The target is the MTTase N-terminal domain of ribosomal protein uS12 methylthiotransferase RimO from Chlamydia abortus.

Target sequence: NKIHFISLGCSRNLVDSEVMLGILLKAGYEATELLREADYLILNTCGFLKAARDESTDYLQRIINEKKETAKIILTGCMVSKHKEELKPWLPYVHYVLGSGDVEHILSAIESKES

Starting minibinder: GERFLRYPLAEDDLKNPKVRAAVEKYRIKEALVILARIPGTDTYVVGILYRKGSVHRSVTFKVTKEEFDELVARYEAREAAQ

Folding the sequences together gives this model.
Amino acid sequence: NKIHFISLGCSRNLVDSEVMLGILLKAGYEATELLREADYLILNTCGFLKAARDESTDYLQRIINEKKETAKIILTGCMVSKHKEELKPWLPYVHYVLGSGDVEHILSAIESKES
Amino acid sequence: GERFLRYPLAEDDLKNPKVRAAVEKYRIKEALVILARIPGTDTYVVGILYRKGSVHRSVTFKVTKEEFDELVARYEAREAAQ
């Protein structure tokens, strides 16, 4: 299975992204630069500034428009934890929402039937 | 359990041809290297988490055990020199 991994914004998000990527590699997942090849699209959102939140939702909209039909979206990061109300229009398209304190559970999120 | 190793991409990592190929293909300047063994197997994987504009992206590829050990040894040598 292939993943497309996108980390937005700040250095704190990068640390969480390192942890998630390490876990996924150990489980045998491959990362691809090609959004349309991915079975799972993982977006680590940034919630620090309004512009960063807008960038997060812009990327999320792009993912929804461009992903393969069967691919599943996982959201995590600061925006999920602190500005979840701003994500509401996109949540119906999201397979699982993972809190930033829960990044060690990325495999469970991927394997989940619903959020 | 077994852990994964994470460190900033260093110039001597480019001695590995697969790392060098990824750096050239994606024009990587700043990145973190992640080294992992898949538990219960002889499969060794390199992940590169790199900056592209305002976001970070990743690519992964398999390496041989010899390549993996060389990457680890280079990292450990760099750490010992500090």

All structures and effects described here come from computation, and none has been measured.

The first mutant is P39W/L49A/S54Y/H56N. In the starting binder, Pro39 touches target Lys26, Leu49 covers target Leu14, Ser17 and Glu18, and Ser54 hydrogen-bonds to target Glu55. Binder His56 touches target Leu14 and pairs backbones with target Ser7. I'd call this set a heavy loser for predicted binding. The binder no longer docks convincingly, and no single change can be blamed from this mutant alone.

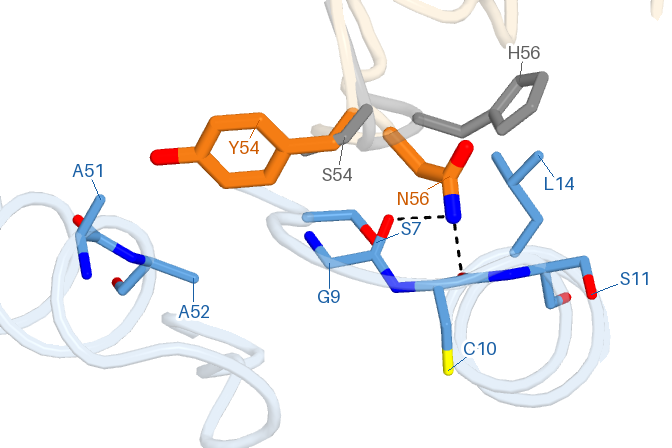
H56N and S54Y near target Ser7, Gly9 and Leu14, with the old binder laid onto the new pose, old side chains gray, new ones orange and target residues blue. Throughout, dashed lines are the polar contacts of just the one model drawn; the text counts only contacts that most of the models share.

R6K/S54V/H56Y/R57Q revisits Ser54 and His56 and replaces binder Arg6 and Arg57, which form salt bridges with target Glu18 and Glu33, respectively. Relative to the baseline, it is likely neutral for binding. Lys6 and Tyr56 preserve the old contacts, Val54 gives up its hydrogen bond, and Gln57 trades target Glu33 for Ile6 and Tyr59. Gains and losses may cancel.

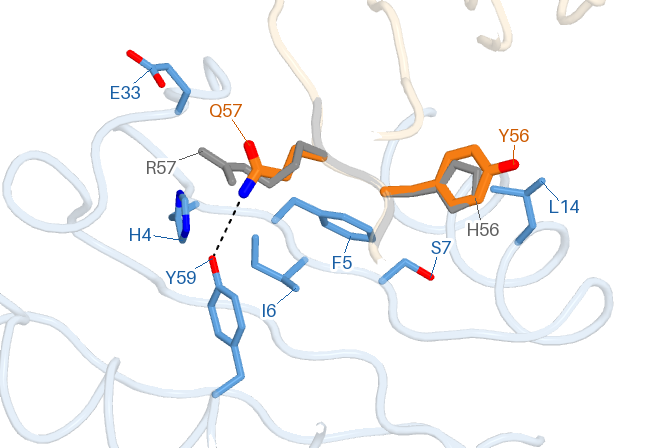
R57Q and H56Y with target Ile6, Ser7, Leu14, Glu33 and Tyr59.

S58A removes the hydroxyl from a binder strand residue resting on target Leu21. For predicted binding, it is strongly beneficial, and it becomes the baseline. Ala58 keeps that contact, and both it and binder Leu49 now reach target Phe5. This hydrophobic patch probably prefers a methyl group to a hydroxyl that is costly to bury.

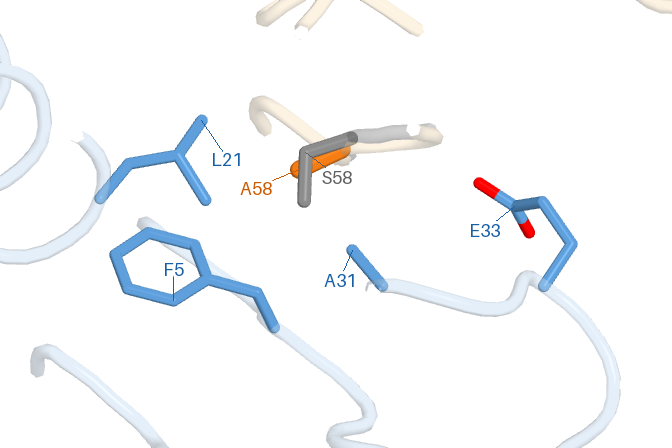
S58A with target Phe5, Leu21 and Ala31.

F4Y/R37W/V55F/V59I enlarges four binder residues. Phe4 lies against target Gly22 and Lys26, Arg37 grazes that lysine, Val55 meets target Ile6 and Leu8, and Val59 meets target Glu33. Think of the set as a downgrade to modelled binding. Tyr4 loses target Gly22, Trp37 finds no lasting partner, Phe55 adds target Tyr59, and Ile59 keeps its contact. Binder Ile38 and Pro39 also lose contacts, which may contribute, though the changes cannot be judged separately.

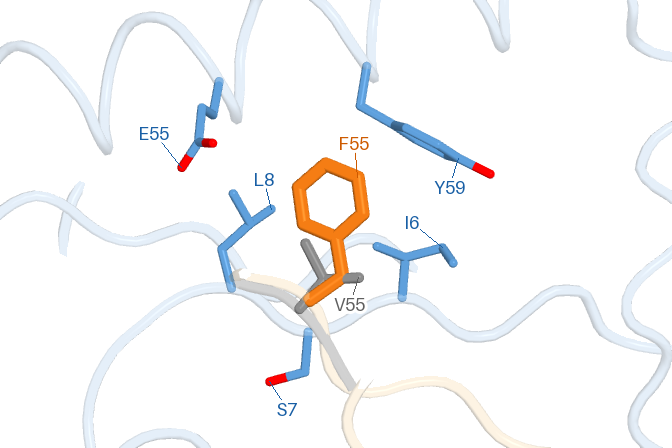
V55F with target Ile6, Leu8 and Tyr59.

V45I adds a carbon where the binder's third strand touches target Leu25. I'd call it a loser for predicted binding. Ile45 gains no new partner, while binder Leu32 and Leu49 lose target Leu14 and Phe5, respectively. Valine may already fill the available space.

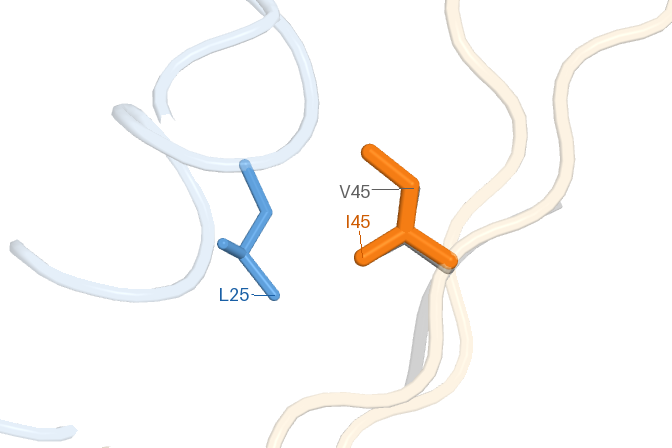
V45I with target Leu25.

F4H puts a polar ring in the binder loop lying against target Gly22 and Lys26. It is likely neutral for binding, and the baseline stands. His4 leaves the glycine but hydrogen-bonds to the lysine, plausibly an even trade.

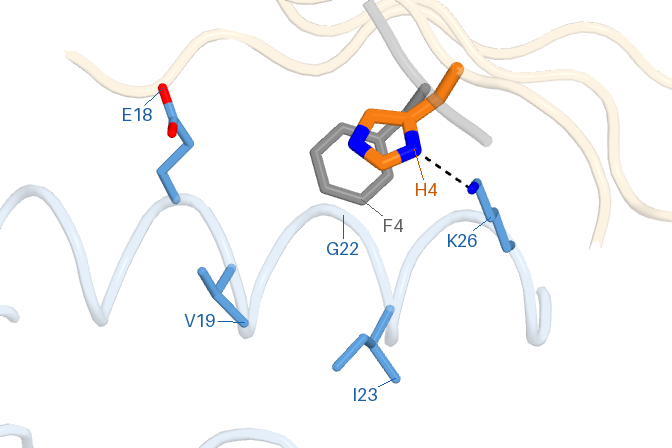
F4H with target Val19, Gly22 and Lys26.

A58L enlarges the binder alanine facing target Phe5 and Leu21. For computed binding, it is detrimental. Leu58 keeps both partners and adds target Ala31, but binder Leu49 loses target Ser17 and Glu18. The bulk probably lifts the binder's sheet, suggesting that this position needs to be small as well as nonpolar.

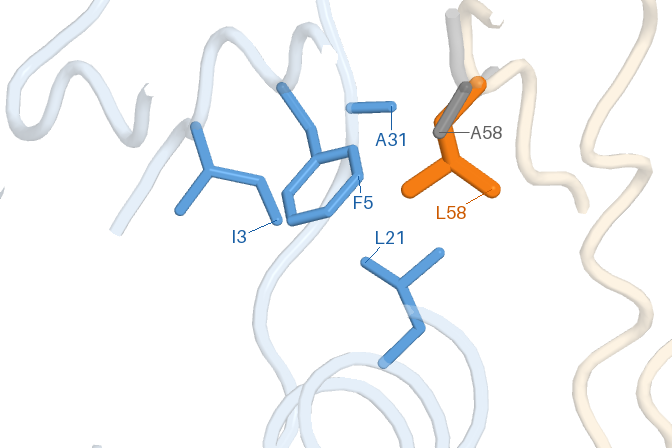
A58L with target Phe5, Leu21 and Ala31.

L49A, now on its own, shortens the binder leucine spanning target Phe5, Leu14, Ser17 and Glu18. Think of it as a severe downgrade to predicted binding. No reliable docked arrangement remains, which points to Leu49 as a central hydrophobic anchor. This change could by itself account for the first mutant's result.

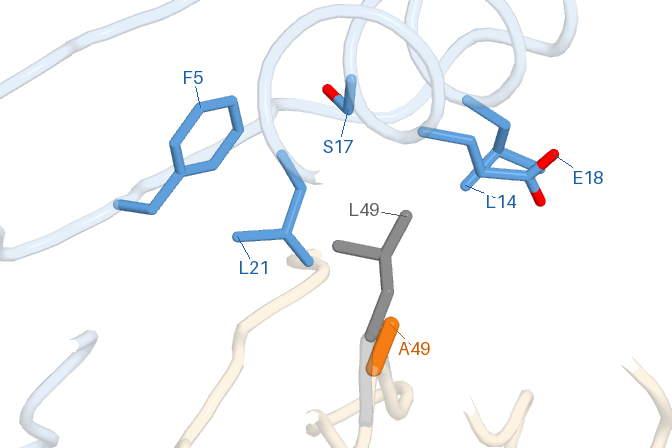
L49A with target Phe5, Leu14, Ser17 and Glu18.

H56I replaces the binder histidine that pairs with target Ser7 and leans on target Leu14. I'd call it a loser for modelled binding. Ile56 keeps both interactions and adds packing against the serine, while binder Phe4, Leu32 and Ile38 each lose a partner. A side chain branching next to the backbone may crowd the paired strands.

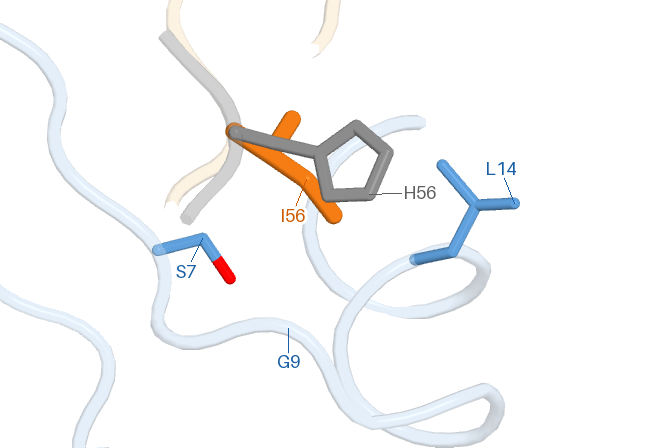
H56I with target Ser7, Gly9 and Leu14.

H56V tries a smaller branched residue at the same site by target Ser7 and Leu14. Relative to the baseline, it is likely detrimental to binding. Val56 also presses on the serine, and binder Leu32 and Leu49 both lose target Leu14. This fits a problem with branching more than with overall size.

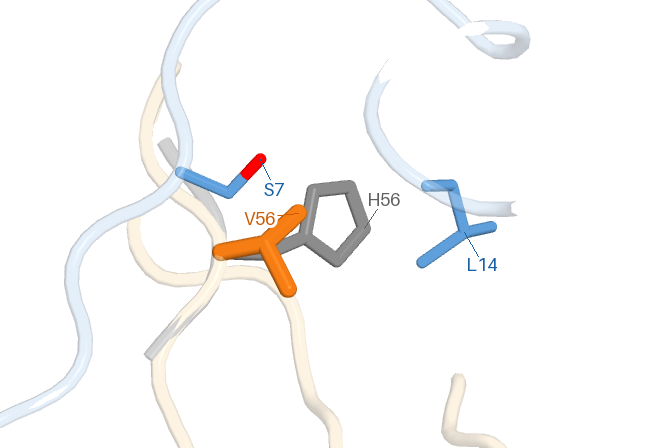
H56V with target Ser7 and Leu14.

L32T changes a leucine on the binder's second strand that lies against target Leu14 and Glu18. For predicted binding, it is highly beneficial, and it joins S58A in the baseline. Thr32 gives up target Leu14 but hydrogen-bonds to target Glu18, which binder Ile34 now touches too. The likely gain is that a partly covered carboxylate gets a polar partner in place of a greasy neighbour.

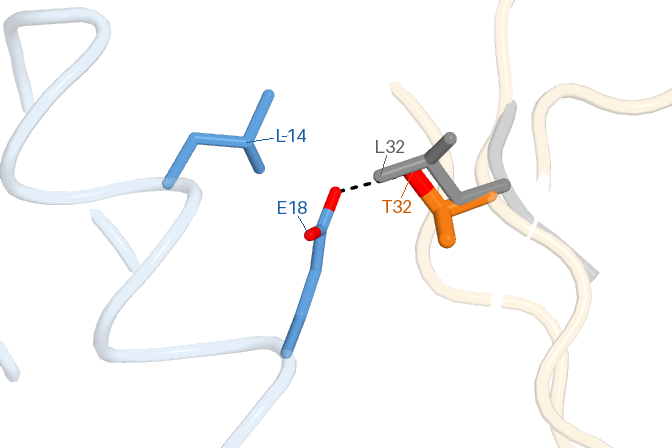
L32T with target Leu14 and Glu18.

T60I replaces a binder threonine that touches target Leu25 and Ala31 and hydrogen-bonds to that alanine's backbone. Think of it as a large downgrade to expected binding. Ile60 extends its packing to target Leu21 but loses the hydrogen bond. Extra hydrophobic contact apparently cannot pay for leaving the target's strand unpartnered.

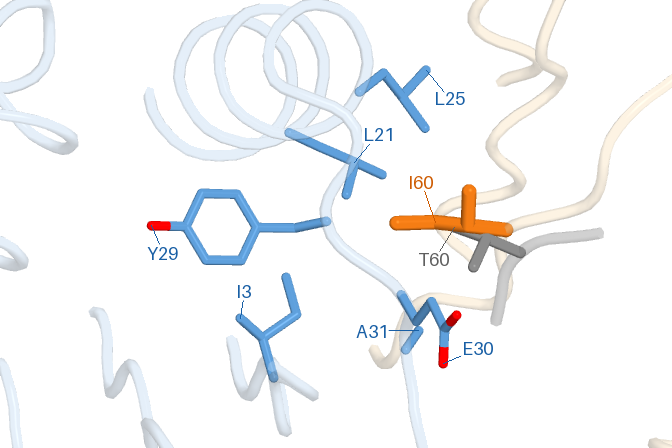
T60I with target Leu21, Leu25 and Ala31.

V46Y alters a binder strand residue that only brushes target Leu25. I'd call it neutral for predicted binding, and it is not kept. Tyr46 makes no persistent contact, probably because it points away from the target.

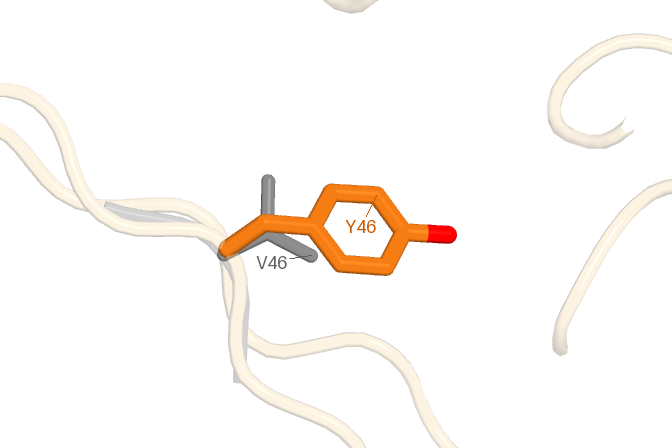
V46Y, with no target residue near enough to be drawn.

H56V returns on the baseline containing Thr32, where the histidine still meets target Ser7 and Leu14. It is again likely detrimental to binding. Val56 holds both contacts, but binder Leu49 once more loses target Leu14. The repetition suggests that valine unsettles the neighbouring anchor.

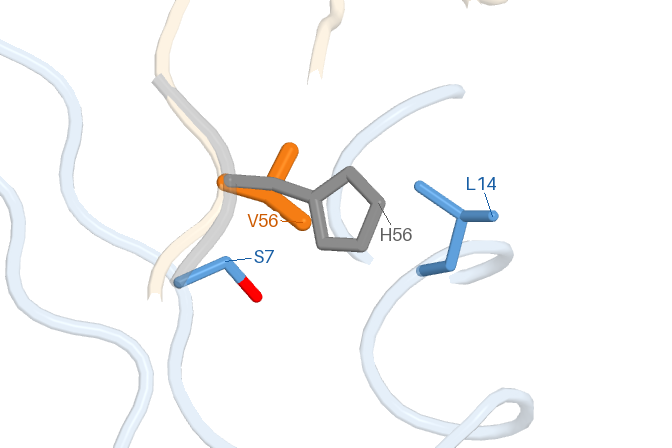
H56V in the Thr32 binder, with target Ser7 and Leu14.

R57E/T60S/E66K/R74A combines changes in the binder's fourth strand and third helix. Arg57 touches target His4 and Ile6, forms a salt bridge with target Glu33 and hydrogen-bonds to target Tyr59. Thr60 sits on target Leu25 and Ala31, while binder Glu66 and Arg74 have no regular target partners. For computed binding, the set is beneficial, and all four changes enter the baseline.

Glu57 keeps only the bond to target Tyr59, and binder Tyr26 takes over from Tyr50 in hydrogen-bonding to target Glu33. Ser60 retains the threonine's contacts and adds backbone pairing with target Ala31, while Lys66 and Ala74 stay out of the interface. Closer strand pairing is a plausible reason, but no change is tested alone.

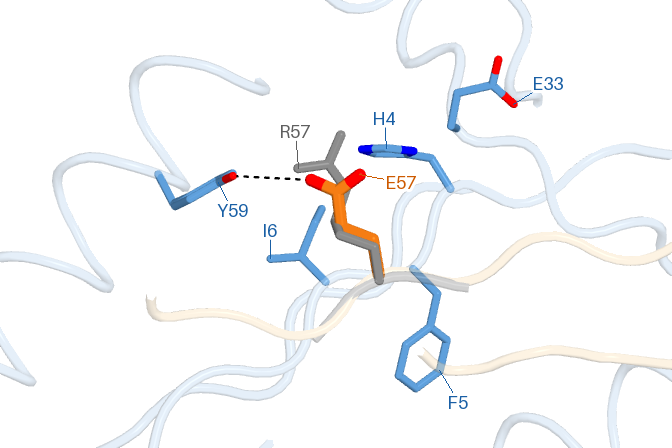
R57E with target His4, Ile6, Glu33 and Tyr59.

H56N swaps the binder histidine beside target Ser7 and Leu14 for a small amide. Think of it as a neutral change for predicted binding, leaving the baseline as it is. Asn56 preserves both interactions. Like histidine and tyrosine, it is unbranched at the first side-chain carbon, which may be why it is tolerated.

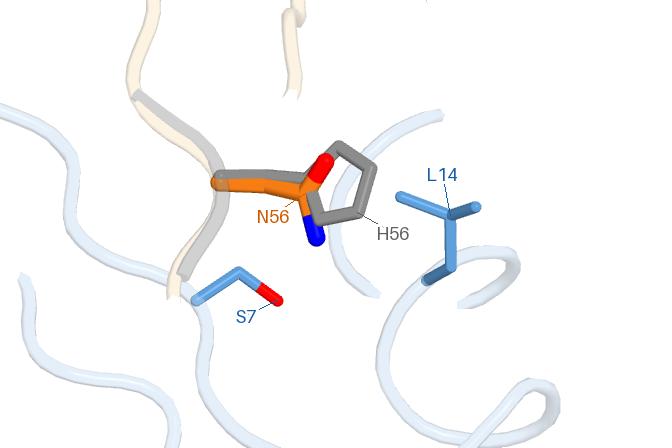
H56N with target Ser7 and Leu14.

The best design carries L32T/R57E/S58A/T60S/E66K/R74A. Its interface is modelled with confidence, and it is predicted to bind far better than the start.

Final sequence: GERFLRYPLAEDDLKNPKVRAAVEKYRIKEATVILARIPGTDTYVVGILYRKGSVHEAVSFKVTKKEFDELVAAYEAREAAQ

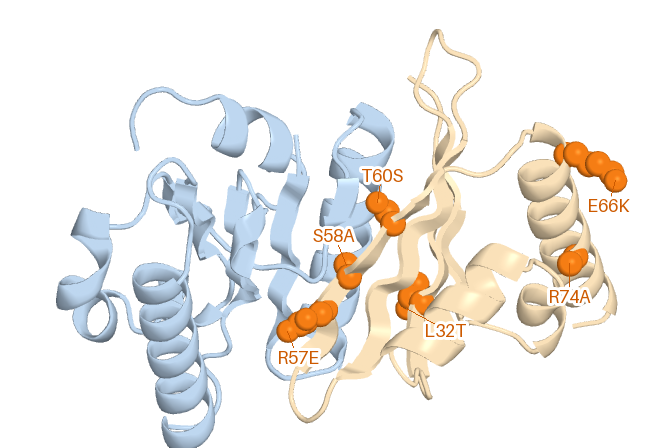
The final complex, with the target pale blue, the binder pale orange and side chains that differ from the start as orange spheres.

The predictions favor a binder whose fourth strand pairs with the backbone of target Ser7 and Ala31 while its sheet covers the target helix from Leu14 to Lys26. On the binder, the clearest preferences are a large hydrophobic anchor at Leu49, a small nonpolar alanine at position 58 over target Leu21, and a threonine at position 32 to hydrogen-bond with target Glu18. Binder position 60 does best with a hydroxyl, from serine or threonine, for the backbone of target Ala31.

The binder tolerates histidine at position 4, tyrosine at 46 and asparagine at 56. The predictions argue against trimming Leu49, adding bulk at 45 or 58, placing valine or isoleucine at 56, and exchanging the hydroxyl at 60 for more hydrophobic packing.